Substitutions in a nanobody against a DUF1320 domain-containing protein

The target, a DUF1320 domain-containing protein: MYATASDIRNVMTKLPPQIKDEDIEFHIQKATTLVDSYLKVAYVTPFNPVPELIKHITIDLAIFFLAESLYSSQMPNFDEYQAKRYERAISMLEKIATGDLVIDAPQRSNYQSGFASTNNEPPIFTLDEPYW

The starting nanobody, numbered sequentially along its chain: DVQLVESGGGLVQPGGSLRLSCAASGFTDSLLRQGWFRQAPGKEREFIGAIYIIAGSTFYAVSVKGRFTISRDNSKNTLYLQMNSLRPEDTAVYYCAAKMFRPGGGPGTYDYWGQGTLVTVSS

The two are predicted to dock like this:
């Protein structure tokens, strides 16, 4: 797993107290699997050590999966906010997978590592501005 | 080389429904994302929604959320747009687009575009 239940609790500070770490970890596993599905073509997976950007992406994905499971009915403001965060995380995975953003981790030998001209792009954490 | 062909456009009354199709041909095993766009006369092209192929997630513009649904038949390499509760302001040429598994273009960009299909919502 690329993140911990504590990482999720630090962001989702209003989780119901009955939500166990095991419940959170289930969604972190889903997020980890999704990250690997995007990046296994370009990088050696699982990541060890876990790059900080991969951890942040995993946290954002896990938060979305957990929120979706907790709020089976759609909540307009919460759903829209989390959907934008989720879309940004997926878009970042696409950039990493295509080589538009290079991370400091072992790449697969059959991947072209020399074309990464955008590796200095910062993480996008603004929630008021859709970033593409 | 991927080719995208839209179909299903036509004339429909306000409040009606219409389903657009976008058939992809060529090679599609490197397809990463597909989207729907529209362009009304004299206006800029407007994003409608997208599907992220690996994640299976869909995203919509606020103007169509709750009325339009994107789906994909992976066995047929066909993208769909189900349009419900249509309004006169939905009148436009509708385009599908595809992002391939390749570098360049940046986030939210697409490599291939269809020729478009006209949807007219009028009484």
């Amino acid at each position: 797993m690329y993140a911990t239940a504590s990482d999720i609790r630090n962001v989702m500070t209003k989780l119901p107290p009955q939500i166990k770490d095991e419940d959170i970890e289930f969604h972190i596993q889903k997020a980890t699997t999704l990250v690997d599905s995007y990046l296994k073509v370009a990088y050696v997976t699982p990541f060890n050590p876990v790059p900080e950007l991969i951890k942040h992406i995993t946290i954002d994905l896990a938060i979305f999966f957990l929120a979706e499971s907790l709020y089976s009915s759609q909540m307009p403001n919460f759903d829209e906010y989390q959907a934008k965060r989720y879309e940004r995380a997926i878009s970042m995975l696409e950039k990493i997978a295509t080589g538009d953003l290079v991370i400091d981790a072992p790449q697969r030998s059959n991947y072209q590592s020399g074309f990464a001209s955008t590796n200095n792009e910062p993480p996008i954490f603004t929630l008021d501005e859709p970033y593409w | 080389d991927v080719q995208l062909v839209e179909s299903g456009g036509g004339l429909v009354q306000p409040g009606g429904s219409l389903r657009l199709s976008c058939a992809a041909s060529g090679f599609t095993d490197s397809l990463l994302r597909q989207g729907w766009f529209r362009q009304a006369p004299g206006k800029e092209r407007e994003f409608i929604g997208a599907i992220y192929i690996i994640a299976g997630s869909t995203f919509y513009a606020v103007s169509v959320k709750g009325r339009f649904t994107i789906s994909r038949d992976n066995s047929k390499n066909t993208l769909y747009l189900q349009m419900n509760s249509l309004r006169p302001e939905d009148t436009a040429v509708y385009y599908c687009a595809a992002k391939m598994f390749r570098p360049g273009g940046g986030p939210g960009t697409y490599d291939y575009w269809g020729q478009g299909t006209l949807v007219t919502v009028s009484s």

All structures and effects described here are computed predictions, not experimental measurements.

Trial 1. If the starting binder acquires R33->M, F101->W and G104->A, which direction would binding move?

Result: Sharply downward, most likely. Beforehand, binder R33 in CDR1 forms a salt bridge with target E94. In CDR3, F101 rests against target V41 and A97, and the G104 backbone hydrogen-bonds to target D100. The variant cannot be placed reliably on the target. Lost charge, a larger ring or a less flexible backbone could each be responsible.

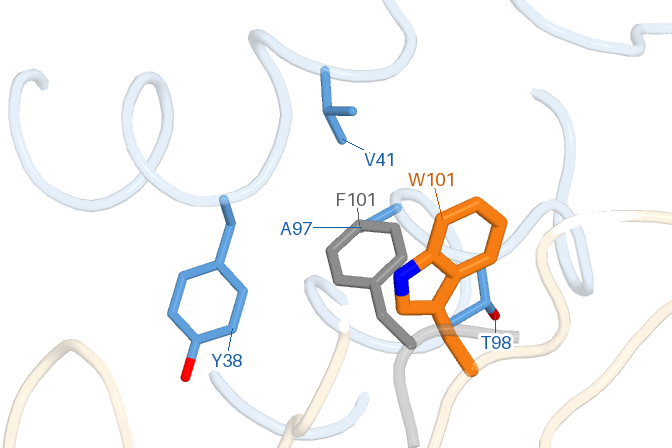
F101->W overlaid on the earlier pose, with the old side chain gray, the new one orange and target Y38, V41, A97 and T98 blue. Dashes in these pictures mark polar contacts in a single prediction; the text follows the consensus of the predictions, so the two can differ.

Trial 2. If you tried L32->Y in the binder, what outcome for binding would you anticipate?

Result: A large predicted decline. Binder L32, in CDR1, only grazes target E94 and T98, yet with tyrosine there no convincing complex emerges. A light contact need not mean spare room, and the rigid ring may be too large for this spot. The starting design remains the running best.

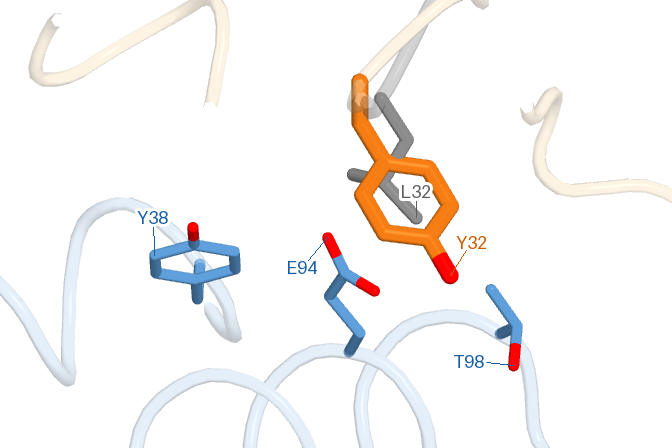
L32->Y overlaid on the earlier pose, near target Y38, E94 and T98.

Trial 3. Are S30->N, Y52->R and F101->L likely to make the binder stickier toward the target?

Result: Yes, likely stickier. Binder Y52, in CDR2, hydrogen-bonds to target E87 and lies against I90 and E94. In a shifted pose, arginine forms salt bridges with both glutamates and touches target I90 and W132, a plausible match for an acidic patch. Binder L101 keeps the contacts with target V41 and A97, while position 30 in CDR1 makes no lasting contact either way. The credit cannot be divided here, and all three substitutions enter the running best.

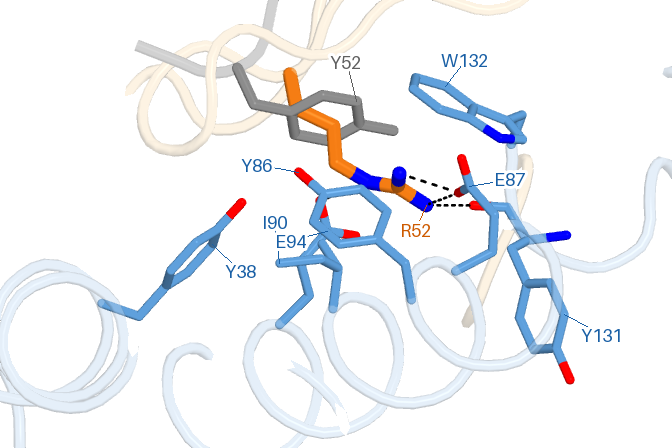
Y52->R with target E87, I90, E94 and W132.

Trial 4. Does R52->E impair binding of this binder to the target?

Result: Yes, binding is predicted to be severely impaired. Binder R52 pairs with target E87 and E94, whereas the glutamate variant finds no dependable pose. Putting a negative charge beside two others probably turns attraction into repulsion, and R52 stays.

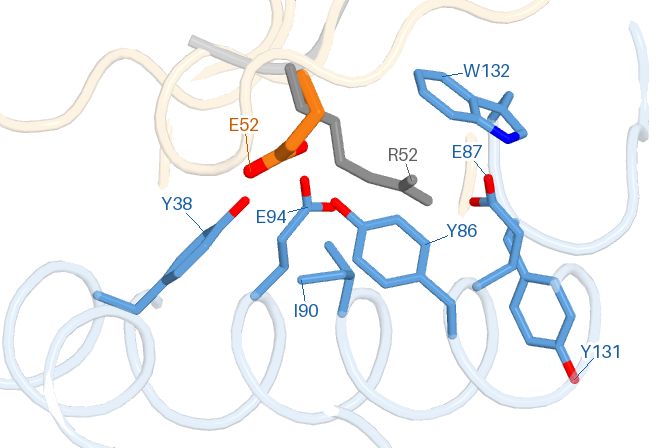
R52->E overlaid on the earlier pose, near target E87, I90 and E94.

Trial 5. Would F59->A make the binder better?

Result: Probably not; it looks essentially unchanged. Binder F59, in CDR2, leans on target W132. Alanine still touches that tryptophan, and binder F47 joins in, perhaps making up for the missing ring. The running best keeps F59.

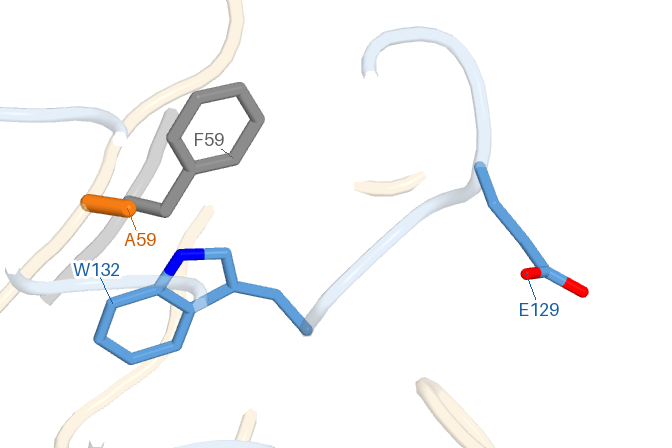
F59->A with target E129 and W132.

Trial 6. In a hypothetical where the running best acquires R52->K, which direction would binding move?

Result: Far downward, most likely. Lysine keeps the positive charge, but no trustworthy complex is modelled. Arginine's broad, flat guanidinium group donates hydrogen bonds in several directions, and lysine's single amine may be unable to engage target E87 and E94 together. Charge alone seems insufficient, and R52 is retained.

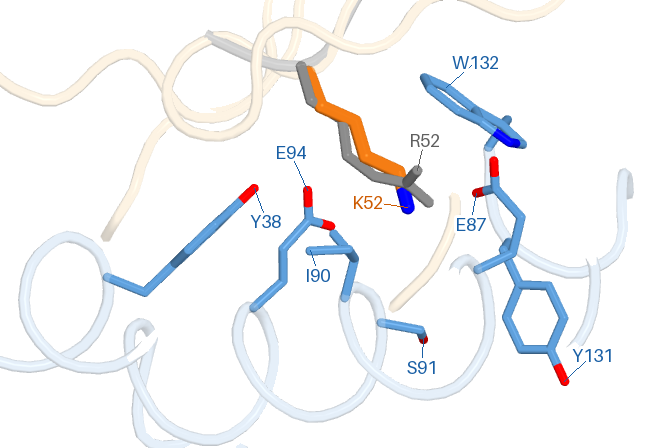
R52->K overlaid on the earlier pose, near target E87, I90 and E94.

Trial 7. If you tried P107->Y, what would you anticipate for binding?

Result: A predicted improvement. Binder P107, in CDR3, touches target K95 and Y131. Tyrosine lies along target S91, E94 and K95, and its backbone hydrogen-bonds to target D100. The pose adjusts, and binder G104 gains a backbone-to-backbone hydrogen bond with target T98. Replacing proline frees a backbone amide, while the ring covers more of the helix, and both may help. Y107 is carried forward.

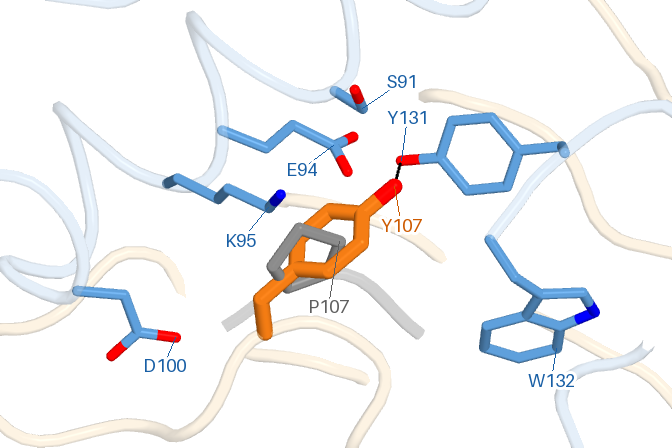
P107->Y with target S91, E94, K95 and D100, the old binder overlaid on the new pose.

Trial 8. Are D29->S, R52->Y and L101->F likely to make the binder stickier?

Result: No, likely less sticky. In the running best's current model, binder R52 contacts only target I90. Tyrosine keeps that contact, touches target E94 and hydrogen-bonds to E87. Binder F101 meets target V41 and A97 as leucine does, and position 29 has no stable contact before or after. These local contacts do not explain the decline, but the binder also moves, taking its L32 and A55 off target Y38 and its P103 off target Y111. Those losses may outweigh the gains, and nothing is kept.

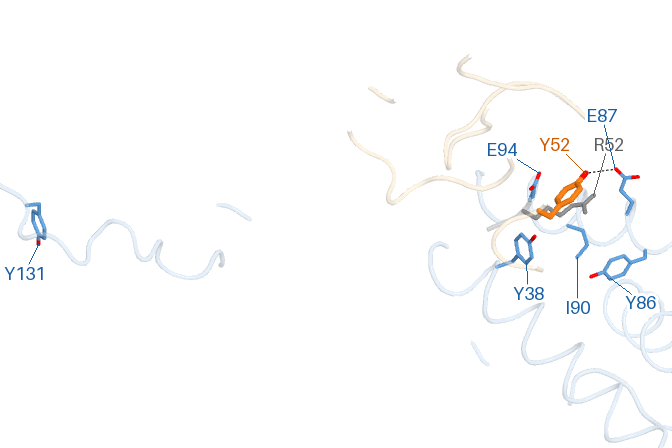
R52->Y with target Y38, Y86, E87, I90 and E94.

Trial 9. Does R52->Y on its own impair binding?

Result: Yes, modelled binding is greatly impaired. Tyrosine retains arginine's contact with target I90 and adds one with E94, while a change in pose brings binder F59 against target E87. The contacts offer no clear cause, though a neutral ring presumably complements the acidic surroundings less well. With the substitution isolated, the preference for R52 is clear.

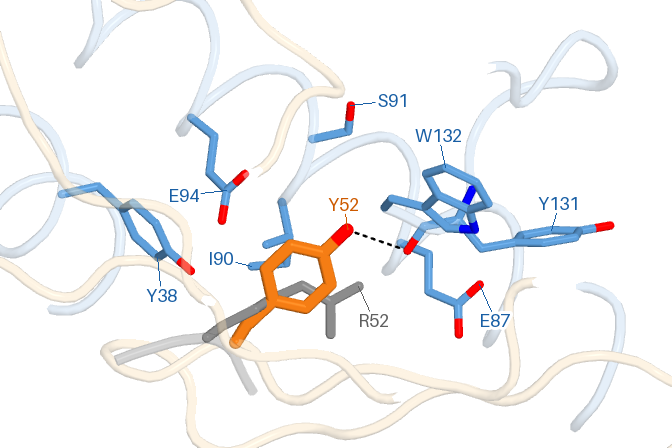
R52->Y with target E87, I90, S91, E94 and W132.

Trial 10. Would R52->Y, L101->F and Y107->P together make the binder better?

Result: Probably not; it looks worse. All three restore starting residues. Binder Y52 hydrogen-bonds to target E87, and F101 reaches target Y111 as well as V41 and A97. Proline, however, keeps only target K95 among the partners of Y107, and the binder's G104 backbone trades target T98 for D100. Binder L32 and P103 also lose contacts as the pose moves. The running best stands.

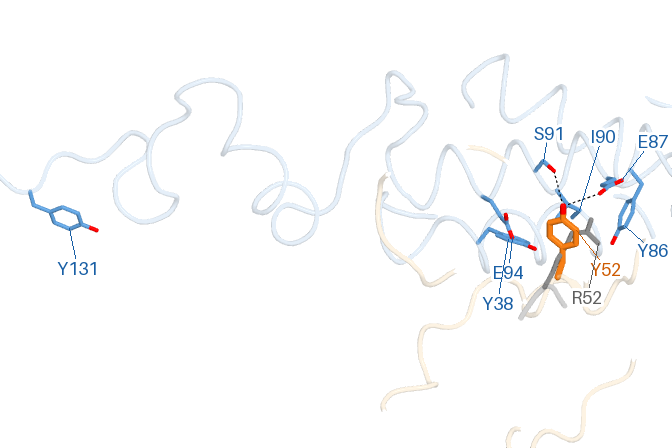
R52->Y with target Y86, E87, I90, S91 and E94.

Trial 11. If the running best acquires only L101->F, which direction would binding move?

Result: Steeply downward, most likely. Binder L101 fits against the small nonpolar side chains of target V41 and A97, and the phenylalanine variant has no reliable placement. The ring does reach this patch in designs with binder Y52, so it may simply fit poorly in the arrangement that R52 favors. Effects evidently do not add up, since trials 8 and 10 contain both reversions and suffer less than either alone. L101 stays.

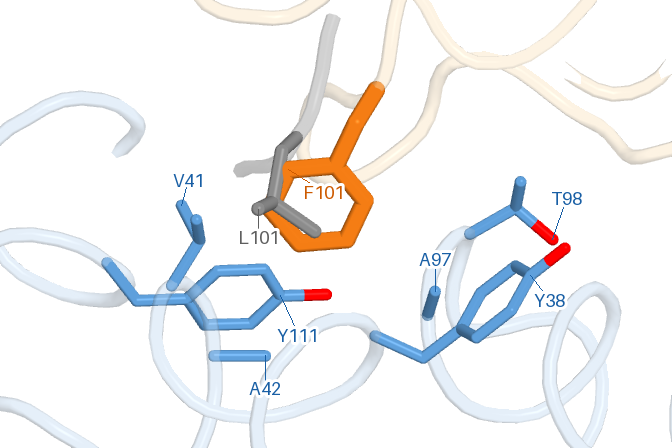
L101->F with target Y38, V41, A97 and Y111.

Trial 12. If you tried F59->L, T109->K and D111->N in the binder, what outcome would you anticipate?

Result: A decline in predicted binding. Binder F59 only brushes target E87, whereas leucine settles against target Y131 and W132. In CDR3, position 109 goes from no regular contact to touching target E129 and Y131, and position 111 remains unengaged. Meanwhile, the altered pose breaks the hydrogen bonds from binder S57 to target Y86 and from binder G104 to target T98. Extra contact with the target's tail apparently fails to compensate, and the set is dropped.

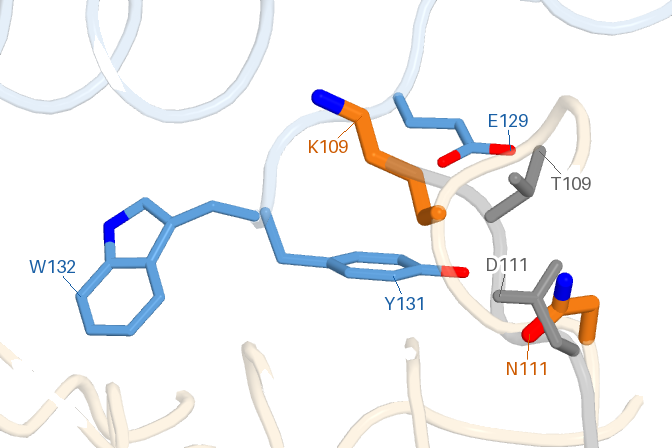
T109->K and D111->N with target E129, Y131 and W132, the old binder overlaid on the new pose.

Trial 13. Is R33->Y likely to make the binder stickier toward the target?

Result: Yes, likely stickier. Binder position 33 gives up its salt bridge with target E94 and sets an aromatic ring against target W132. As the binder resettles, its A50 also meets that tryptophan, and its R52 hydrogen-bonds to target S91 and lies against E94. Covering the large indole and engaging R52 more fully may outweigh the losses, which include binder S57's hold on target Y86. Y33 joins the running best.

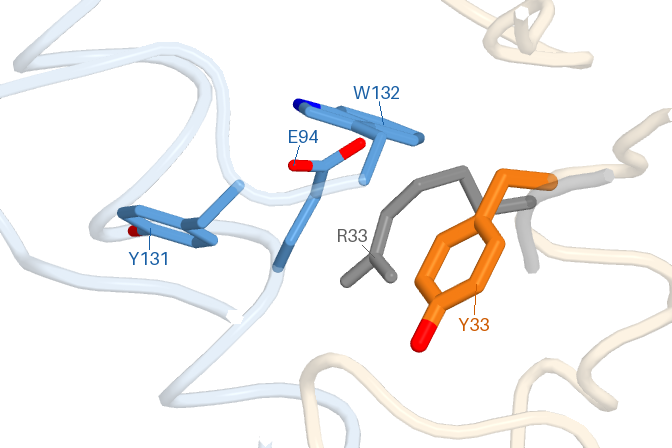
R33->Y with target E94, Y131 and W132.

Trial 14. Do A55->I, P103->H and G104->V impair binding?

Result: Yes, a severe impairment is predicted. In CDR2, isoleucine adds contact with target L34 but lacks alanine's backbone hydrogen bond to target Y38. In CDR3, P103 sits against target A42 and Y111, while histidine only skims the latter. Valine loses glycine's backbone bond with target T98 and hardly reaches target F115. Binder Y33 and A50 also leave target W132. The proline and glycine may shape a turn that bulkier residues disturb, though no substitution is isolated. None is kept.

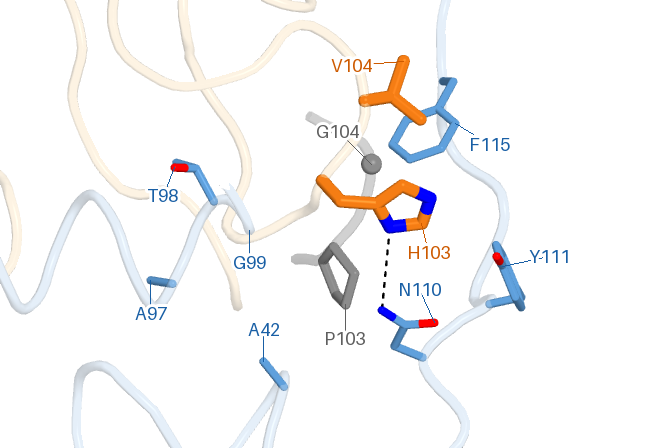
P103->H and G104->V with target A42, T98, Y111 and F115.

Trial 15. Would L101->M, G108->L and D111->L make the binder better?

Result: Probably not; it looks much worse. Methionine extends binder position 101 from target V41 to A97 and T98, and the previously idle binder position 111 meets target L127 and W132. Binder L108 loses glycine's faint contacts with target I124, F125 and Y131. The pose changes, costing binder R52 its hydrogen bond to target S91 and its packing against E94 and W132. That may matter more than the added hydrophobic contact. The running best is unchanged.

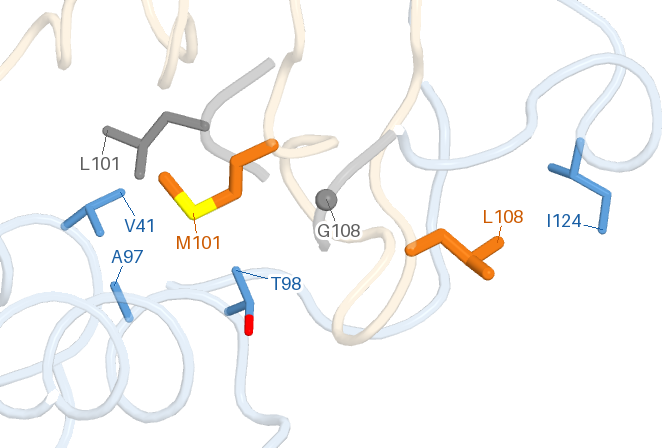
L101->M and G108->L with target V41, A97, T98 and I124, the old binder overlaid on the new pose.

Trial 16. In a hypothetical where the running best acquires G105->H, which direction would binding move?

Result: Downward, most likely. Histidine preserves this CDR3 glycine's backbone bond with target T98, and also touches target G99 and hydrogen-bonds to its backbone. The contacts do not account for the decline. Possibly the loop needs backbone angles that glycine adopts more easily. G105 stays.

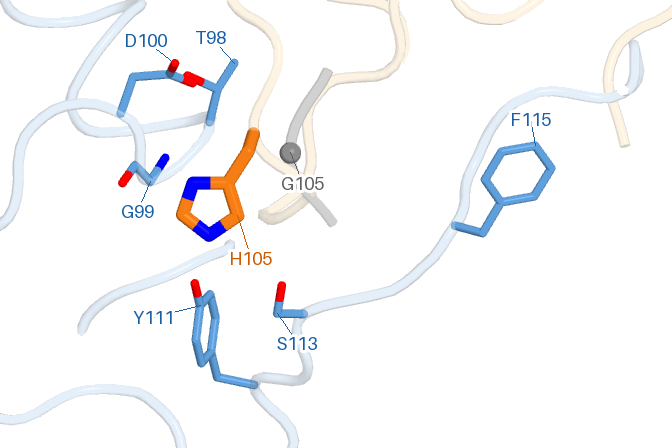
G105->H with target T98, G99, D100 and F115.

Trial 17. If you tried F59->W, P103->L and Y110->L in the binder, what would you anticipate?

Result: A large computed decline. Tryptophan loses binder F59's contacts with target E87 and W132 and merely grazes target E129 and P130. Binder L103 exchanges proline's seat on target A42 and Y111 for a glancing touch on V41, and binder L110 loses faint contacts with target F125 and W132. The binder shifts, and its R52 again lets go of target S91. The damage seems widespread and cannot be assigned to one substitution, and none is kept.

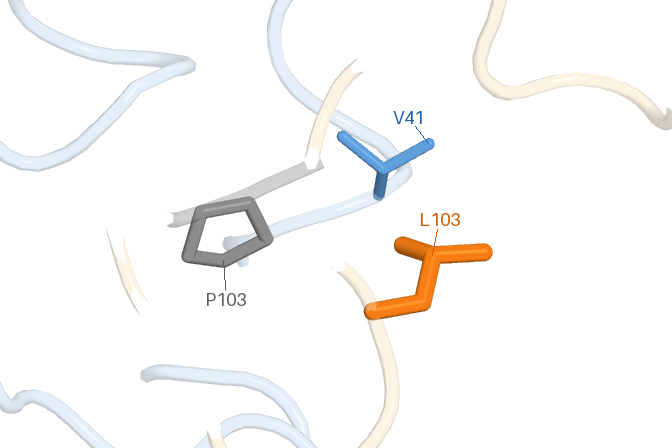
P103->L with target V41, the old binder overlaid on the new pose.

The best design overall comes from trial 13. It carries S30->N, R33->Y, Y52->R, F101->L and P107->Y, has a confidently modelled interface, and is predicted to bind far better than the start.

Its sequence: DVQLVESGGGLVQPGGSLRLSCAASGFTDNLLYQGWFRQAPGKEREFIGAIRIIAGSTFYAVSVKGRFTISRDNSKNTLYLQMNSLRPEDTAVYYCAAKMLRPGGGYGTYDYWGQGTLVTVSS

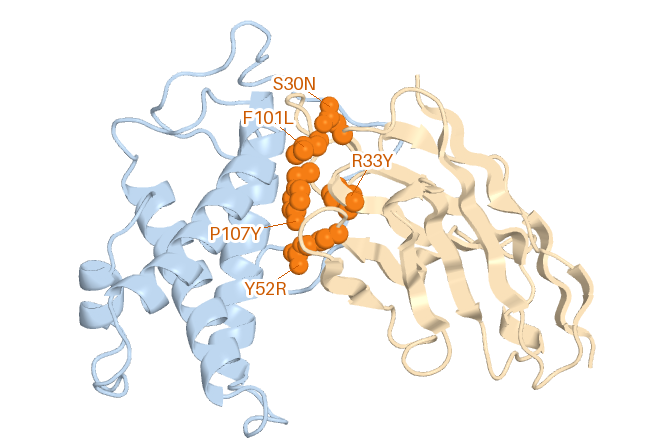
The final complex, with the target pale blue, the binder pale orange and side chains that differ from the start as orange spheres.

Against this target, the predictions favor arginine at binder position 52, where it bridges target E87 and E94, hydrogen-bonds to S91 and lies against I90. Alongside it, they favor leucine at binder position 101 for target V41. Tyrosine is preferred at binder position 107, against target E94 and K95 with a backbone bond to D100, and at binder position 33, against target W132. Binder N30 has no demonstrated role.

The favored design also keeps binder L32, I54 and A55 around target Y38, and binder P103 against target A42 and Y111. The glycines at binder positions 104 to 106 supply backbone hydrogen bonds to target T98 and D100. From the framework, F37 meets target I124, and R45 and W113 meet target E121. The ring of binder F59 looks dispensable in the one setting where its removal is tested alone.

The predictions argue against glutamate, lysine or tyrosine at binder position 52, tyrosine at 32, phenylalanine at 101 when R52 is present, and bulkier residues in the proline and glycine stretch from 103 to 105. They also discourage adding contacts with the target's tail at the expense of R52's interactions or the backbone bonds of CDR3.